A flat sheet of strands offers a binder little to grip. The site on this target, a DUF4440 domain-containing protein from Bacillales, presented valines, isoleucines and aromatic rings, bordered by charged side chains and loops. The chemical problem was to cover the greasy surface without stranding polar groups away from water. All structures and outcomes here came from computer prediction, and none was checked by experiment.

Target sequence: MNFERTHDAFIKDWQEAMHSGDTTKLENMTDDYTVVFYDENVLEPATFTKAEAIAGMRSSAADLKGMKKRFDDRVISMKTETRAVVFYRMHIIHEGRSLAELFTIEHWTEEEGQWLLAAEIQQRVR

Starting binder sequence: MKLTKKEVYQKVAEIMANVSLEDFPNNFGIVRVILSYSGLFLLKGKEEEFELPSKEEFMERFKGYKEIFSEEDLEEAYDILKK

In silico complex, binder last:
């Protein structure tokens, strides 16, 4: 299965998690998975370990249950057959309104036939 | 010179594909400038093509962000966008 289809499934799994509040299907990450977050007008990023990122993901899905994510302007760049980078603009949508917009960059790596999320960088749009 | 949103985000993805994971977050400054340019200026309209300003105008648009972005990162980001 090419990586684009794997990422399509990841997006679908996010929509299911936003509905159910359960992020288990999204938690396929490398052991050293890290998230970096840049807020607007702030020099230093916030950095989260894998455990912190998973806890945040679970809290977010629970608190935002019933809202939607919209993924715009996706670009996929394959570094190798086993390494990919994805960019997109992610919106949190509630009742037809965008409550937040984040530029998102994901690093993916394939290990033993399974694609794993290796890093994520987010930057608030404004 | 004209750019599309797709071209801008393709440049971002290509830069990040060439950064090793061990270098995070130290190599994000140039990408952060490019994404800020898109968010502050390109996404305000509905156009698919955008005129890239002169380097001088680009730098002037970011004068309020000198505490966040180094002049070196701003100039390098501009040079990447112009390519």
């Amino acid at each position: 299965m090419n990586f684009e289809r794997t990422h399509d499934a990841f997006i679908k799994d996010w929509q299911e998690a936003m509905h159910s509040g359960d992020t288990t299907k999204l938690e396929n990450m490398t052991d050293d998975y890290t998230v970096v977050f840049y807020d607007e007008n702030v020099l230093e990023p916030a950095t989260f370990t894998k455990a912190e990122a998973i806890a945040g993901m679970r809290s977010s899905a629970a608190d935002l249950k019933g809202m939607k994510k919209r993924f715009d302007d996706r670009v996929i760049s394959m570094k190798t057959e086993t390494r990919a980078v994805v960019f997109y603009r992610m919106h949190i949508i509630h009742e037809g309104r965008s409550l937040a917009e984040l530029f998102t960059i994901e690093h993916w790596t394939e290990e033993e036939g399974q694609w794993l999320l290796a890093a994520e960088i987010q930057q608030r749009v404004r | 010179m004209k750019l599309t949103k797709k071209e801008v985000y393709q440049k971002v993805a290509e830069i990040m594909a060439n950064v090793s994971l061990e270098d995070f977050p130290n190599n994000f400054g140039i990408v952060r400038v490019i994404l800020s340019y898109s968010g502050l200026f390109l996404l305000k309209g509905k156009e698919e093509e955008f005129e890239l300003p002169s380097k001088e105008e680009f730098m002037e648009r970011f004068k309020g962000y000198k505490e966040i972005f180094s002049e070196e990162d701003l100039e390098e980001a501009y040079d990447i966008l112009k390519k």

The starting design, a minibinder of 83 residues, met the sheet mainly through two helices and the loop between them. Each variant carried swaps in the binder and was compared with the best design so far.

## Variant 1: S36N

With S36N, in the second helix, predicted affinity fell. Asparagine kept the serine's hydrogen bond to target Q123, and binder R32 gained one to the same residue. The contacts left the decline unexplained.

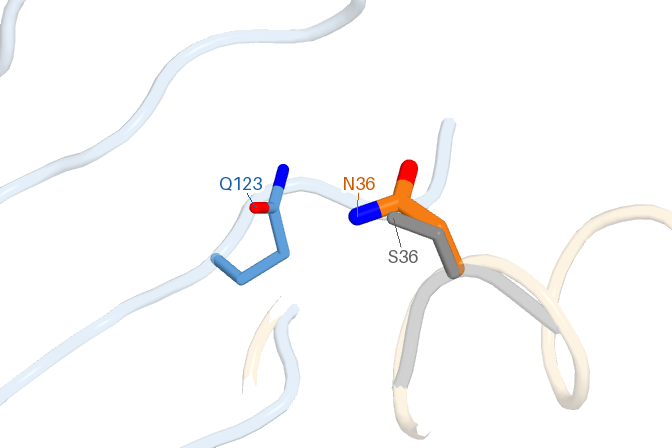
Close-up of S36N by target Q123, with the old side chain gray, the new one orange and target residues blue. The close-ups each come from a single predicted structure, whose polar contacts are dashed; the discussion ignores those that don't recur across predictions.

## Variant 2: L35I

Computed binding went down sharply with L35I. The leucine, in the second helix, had rested against target F87 and F103, whereas the variant could not be placed reliably. Isoleucine is just as greasy but branches nearer the backbone, so shape was the likely problem.

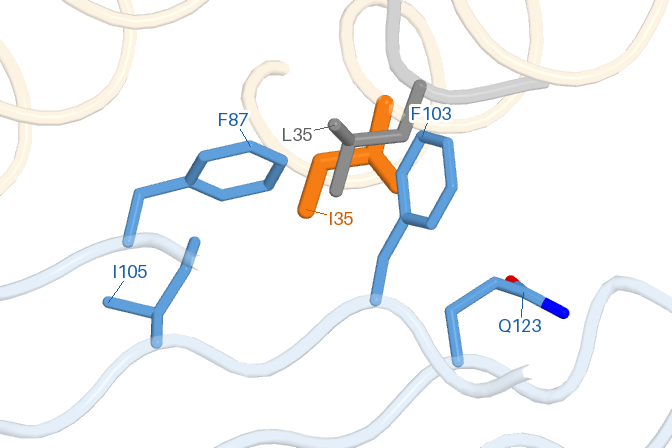
L35I with target F87, F103, I105 and Q123.

## Variant 3: L21E

L21E, in the loop between the helices, came out ahead in the prediction and was carried forward. Leucine had touched target H107. Glutamate kept that contact and added a salt bridge to target R83, which plausibly outweighed the loss of another between binder K5 and target D73.

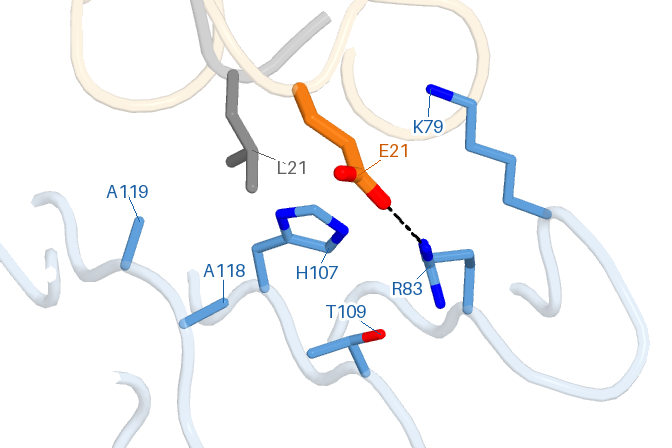
L21E near target R83 and H107.

## Variant 4: Q10E

The Q10E variant was predicted to bind worse. Both glutamine and glutamate lay against target V75 from the first helix. Their shapes are nearly identical, so the cost may have come from placing a charge beside a nonpolar side chain.

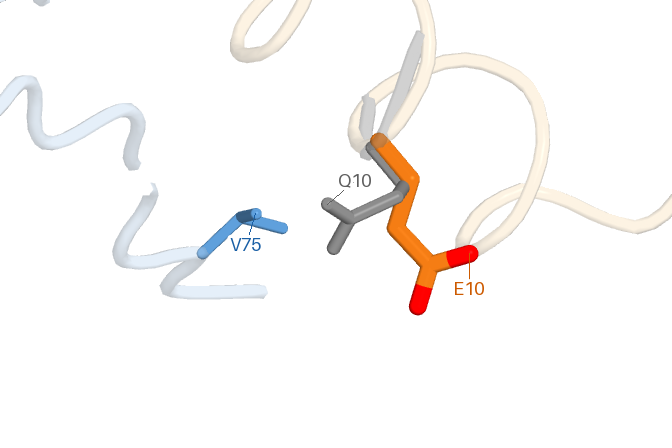
Q10E beside target V75.

## Variant 5: S36N with E21 present

On the design carrying E21, S36N made predicted affinity fall steeply. The hydrogen bond to target Q123 again survived. Binder R32 again bonded to Q123, this time losing its bond to the backbone of target L43. The larger amide may have disturbed its polar neighbors.

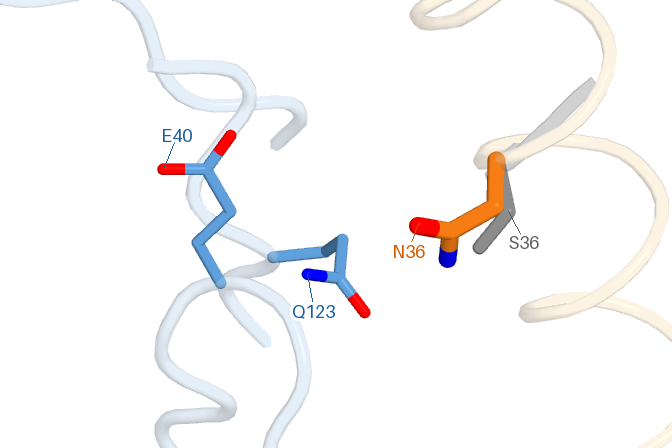
S36N with target E40 and Q123.

## Variant 6: A17S, E21K, V31I, E67K

Together, A17S, E21K, V31I and E67K came out far behind in the prediction. Reversing the charge at binder position 21 traded the salt bridge with target R83 for one with target D32. Serine kept the alanine's contact with target V85, while binder positions 31 and 67 stayed marginal. Losing the R83 pairing was a plausible cause, though no swap was isolated.

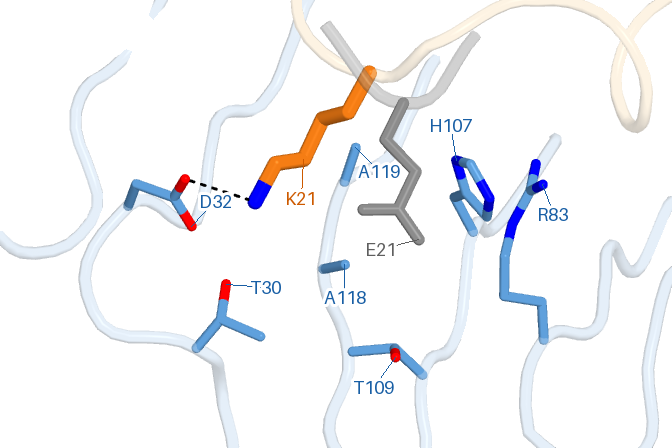
E21K among target D32, R83, H107 and A119.

## Variant 7: V19Q, L35Y, S38I, E67I

Computed binding dropped heavily with V19Q, L35Y, S38I and E67I, and the model found no dependable arrangement of the complex. Binder V19 had bonded through its backbone to target K79, while S38 and E67 had only grazed the target. A bulky tyrosine at binder position 35 may have crowded target F87 and F103, but the other swaps could also have contributed.

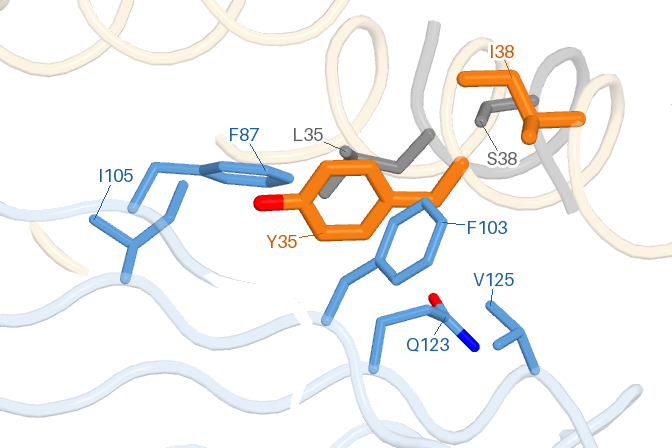
L35Y and S38I near target F87, F103 and V125.

## Variant 8: Q10L, R32K, L35Y, I68L

The combination of Q10L, R32K, L35Y and I68L was predicted to bind much worse. Its position on the target was too uncertain to read new contacts. The swaps altered residues facing target V75, Y38, F87, F103 and N41 all at once, so blame could not be assigned.

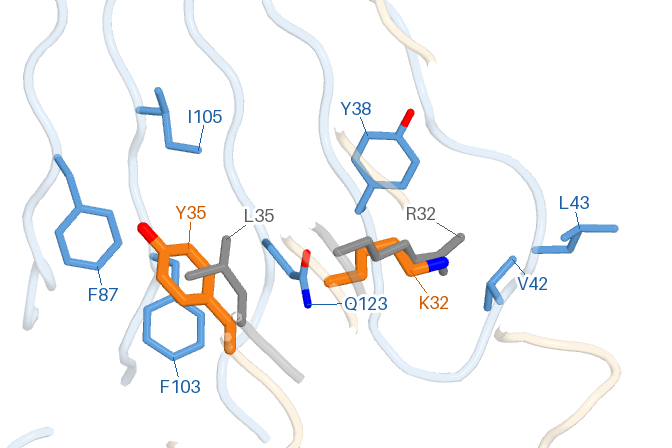
L35Y and R32K near target Y38, F87 and F103, with the variant laid onto the earlier design's pose.

## Variant 9: Q10L, A13E, L43E, I68F

Predicted affinity fell a long way with Q10L, A13E, L43E and I68F. No trustworthy complex emerged. Binder Q10 and A13 had touched target V75, binder L43 had met target R89 and F103, and binder I68 had met target N41. Putting glutamates into largely nonpolar contacts may have been costly, since a charge must shed water to be buried.

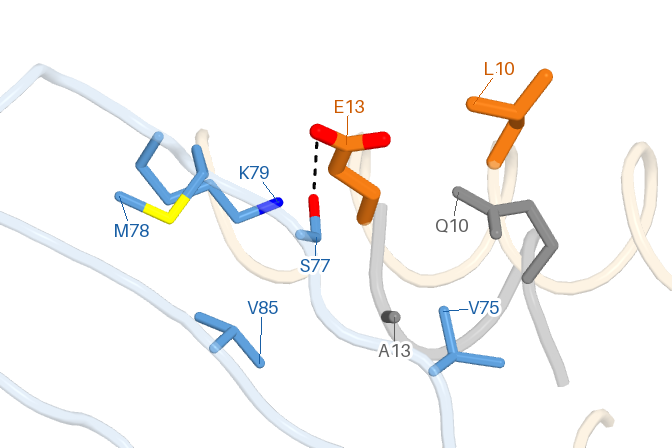
A13E and Q10L near target V75, S77 and V85.

## Variant 10: Y9A

Y9A sent computed binding far down. From the first helix, the tyrosine had spanned target D73, F87, R89 and F103, of which alanine reached only F87. Other binder residues picked up contacts, but these apparently could not replace the broad aromatic ring.

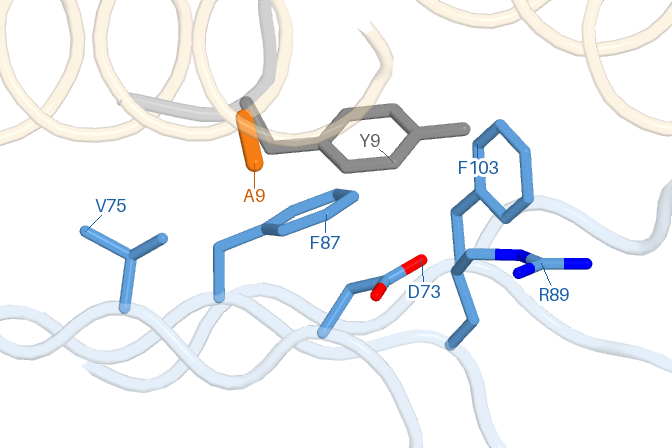
Y9A with target D73, F87, R89 and F103.

## Variant 11: R32K

R32K alone finished well behind in the prediction. From the second helix, arginine had leaned on target Y38 and hydrogen-bonded to the backbone of target D39, V42 and L43. The lysine variant gave no reliable pose. Lysine keeps the charge but lacks the flat guanidinium group, which can donate hydrogen bonds in several directions and was probably what mattered.

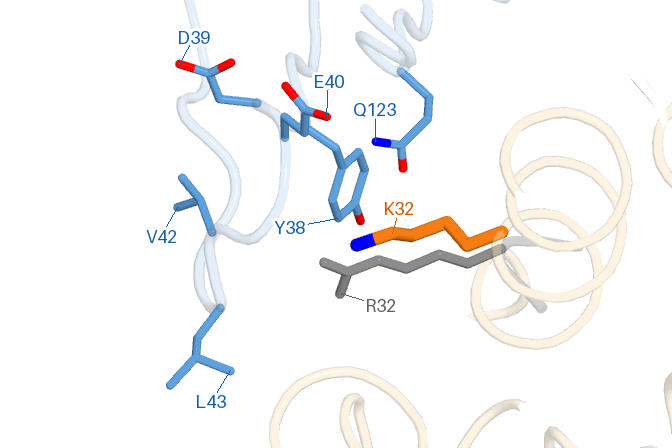
R32K beside target Y38, D39, V42 and L43.

## Variant 12: M16Q, F24I, P25L, G39K

With M16Q, F24I, P25L and G39K, predicted affinity rose, and all four swaps were carried forward. In the first helix, glutamine kept the methionine's contact with target I105, reached target V85 and hydrogen-bonded to target H107. In the loop, I24 retained only H107 from the phenylalanine's broad footprint, while L25 settled against target T34 and V36, which proline had merely brushed.

In the second helix, glycine had offered almost nothing. K39 laid its chain along target F103 and V125, formed a salt bridge with target E40 and bonded to the backbone of target R124. These gains seemingly outweighed the losses, which included binder R32's bonds to target D39 and V42, but no single swap could be credited.

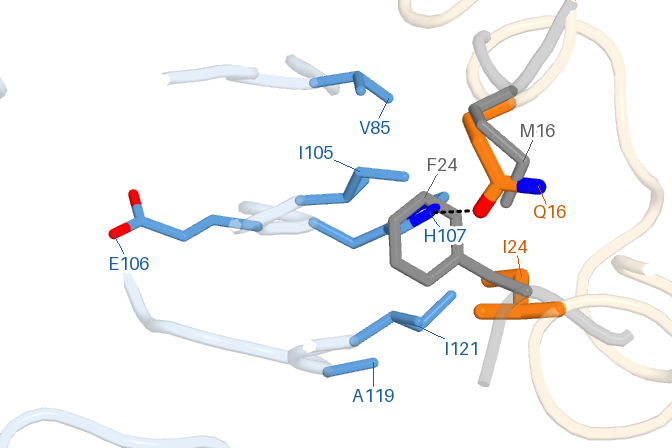
F24I and M16Q with target V85, I105, H107 and I121.

## Variant 13: I24K, L35I, K39L, E47L

The set I24K, L35I, K39L and E47L was predicted to bind far worse. Binder L39 kept only target V125, I35 lost target F87, and L47 gave up the glutamate's salt bridge to target R89. Binder K24 still touched target H107 and added A119. Lost charge pairs and poorer central packing were both plausible causes.

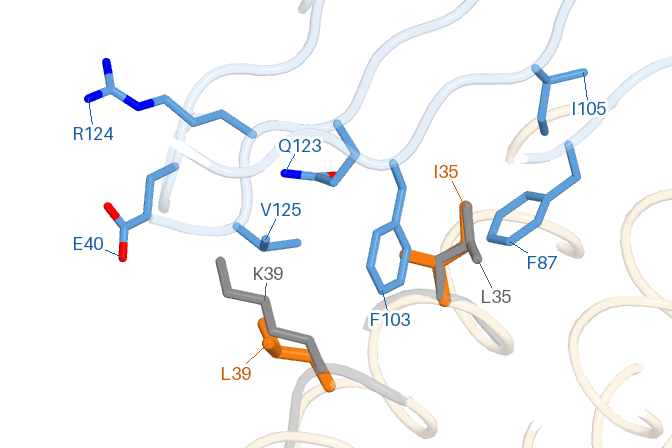
K39L and L35I with target E40, F87, F103 and V125.

## Variant 14: Y9W, E14A, E21Q, K39Y

Computed binding went down markedly with Y9W, E14A, E21Q and K39Y. Tryptophan preserved the tyrosine's contacts and hydrogen-bonded to target D73, while binder position 14 remained peripheral. Binder Q21 and Y39 found hydrogen bonds to the target backbone but lost the salt bridges to target R83 and E40. Neutral bonds may have been poor substitutes, although the swaps were not separated.

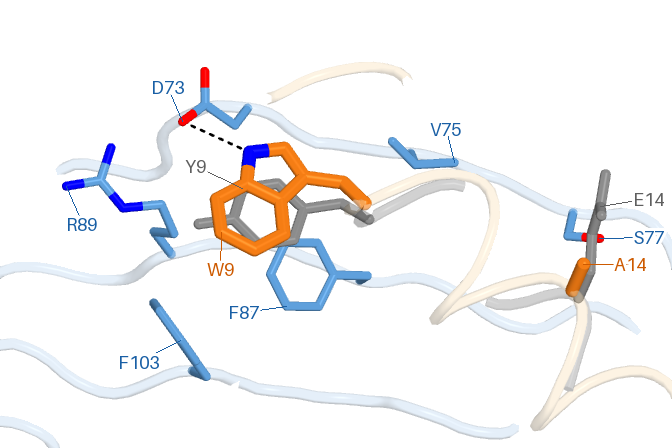
Y9W and E14A near target D73, S77, F87 and F103.

## Variant 15: L35I with K39 present

Tried alone on the best design so far, L35I lowered predicted affinity greatly. Isoleucine kept target F103 and touched Q123 but lost F87, and binder S36 lost its hydrogen bond to Q123. This supported the inference that leucine's particular shape suited the two aromatic rings.

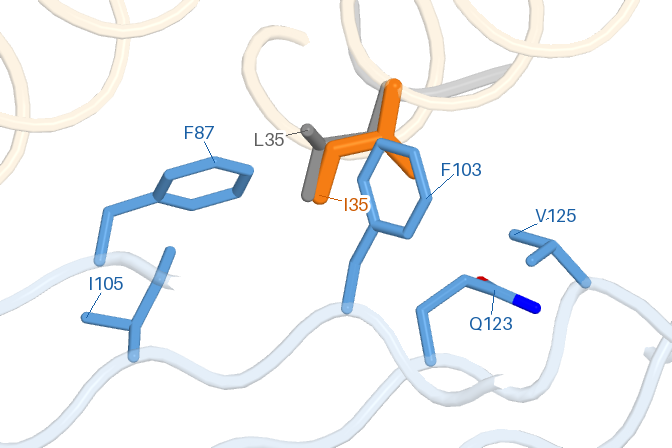
L35I among target F87, F103 and Q123.

## Variant 16: A13E

A13E by itself came out far behind in the prediction. The alanine had sat against target V75, and the glutamate variant could not be positioned with confidence. Size, charge or both might have been responsible on this nonpolar patch.

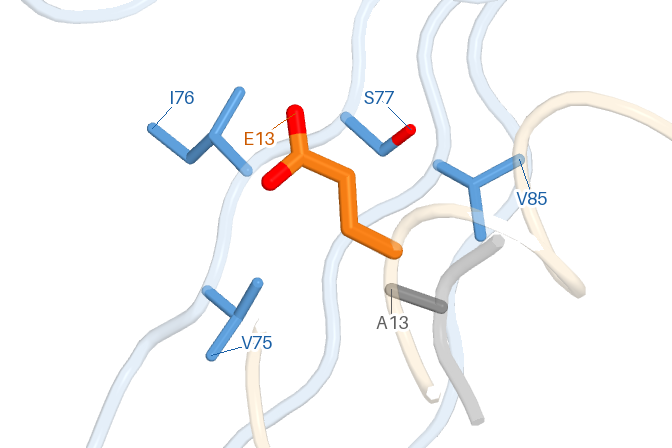
A13E near target V75, S77 and V85.

## Variant 17: Q16L, L25D, L42Q, E67K

A large fall in predicted affinity followed Q16L, L25D, L42Q and E67K. Binder L16 kept target I105 but lost V85 and the hydrogen bond to H107. Binder D25 no longer held target T34 and V36, and Q42 let go of target R89, F103 and R126. Position 67 stayed marginal. The combined losses probably weakened both ends of the interface.

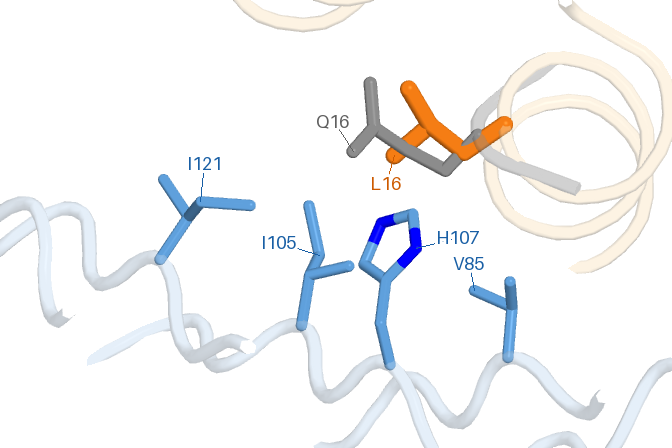
Q16L with target V85, I105 and H107.

## Variant 18: Q16M, E21L, K39G, E48D

The variant with Q16M, E21L, K39G and E48D was predicted to bind much worse. The first three swaps restored starting residues, removing the hydrogen bond to target H107 and the salt bridges to target R83 and E40. Binder position 48 made no lasting contact with either side chain. The result suggested that these polar pairings mattered as a group.

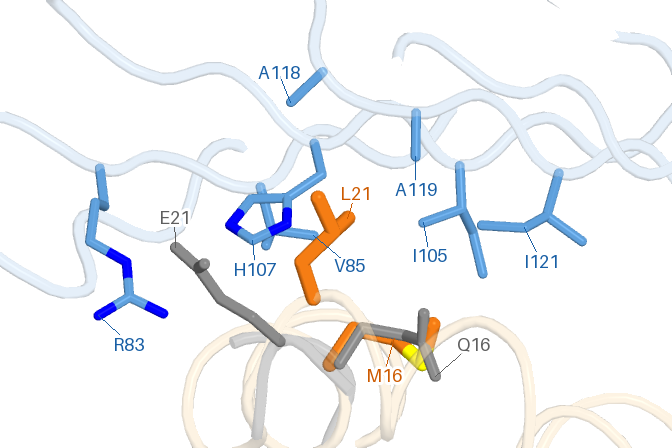
Q16M and E21L near target R83, V85, I105 and H107.

## Variant 19: A13V

With A13V, computed binding stayed about level, and the swap was not kept. Valine extended the alanine's contact from target V75 to S77, V85 and F87, but binder Q16 and A17 lost V85, perhaps cancelling the gain. Since modest extra bulk was tolerated, charge or greater length better explained the glutamate result.

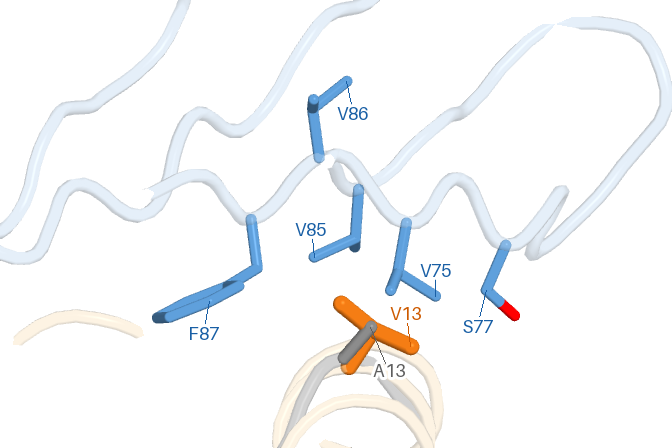
A13V with target V75, S77, V85 and F87.

## What the target wanted

The best design overall was variant 12, carrying M16Q, L21E, F24I, P25L and G39K. It was predicted to bind far better than the start, with a confidently modelled interface.

Final binder sequence: MKLTKKEVYQKVAEIQANVSEEDILNNFGIVRVILSYSKLFLLKGKEEEFELPSKEEFMERFKGYKEIFSEEDLEEAYDILKK

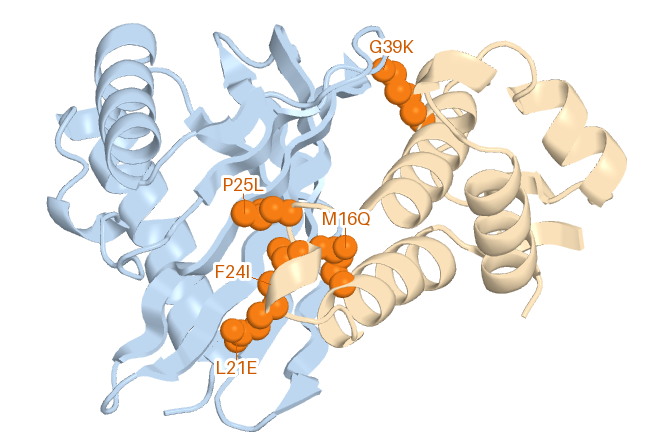
The whole final complex, with the target pale blue, the binder pale orange and side chains that differ from the start as orange spheres.

At the center, the predictions favored a broad aromatic side chain at binder position 9 and leucine at 35, both covering target F87 and F103. They also favored arginine at binder position 32 beside target Y38, serine at 36 for target Q123, and neutral glutamine at 10 and a small nonpolar residue at 13 against target V75.

Around the rim, they favored complementary partners, most clearly binder E21 for target R83. Binder K39 for target E40, Q16 for target H107 and L25 for target T34 and V36 had support only from combined swaps.

The changes to avoid were glutamate next to target V75, removal of the ring at binder position 9, and the seemingly mild L35I, R32K and S36N. On this sheet, the predictions rewarded well-fitted side chains in the middle and matched charges at the edge.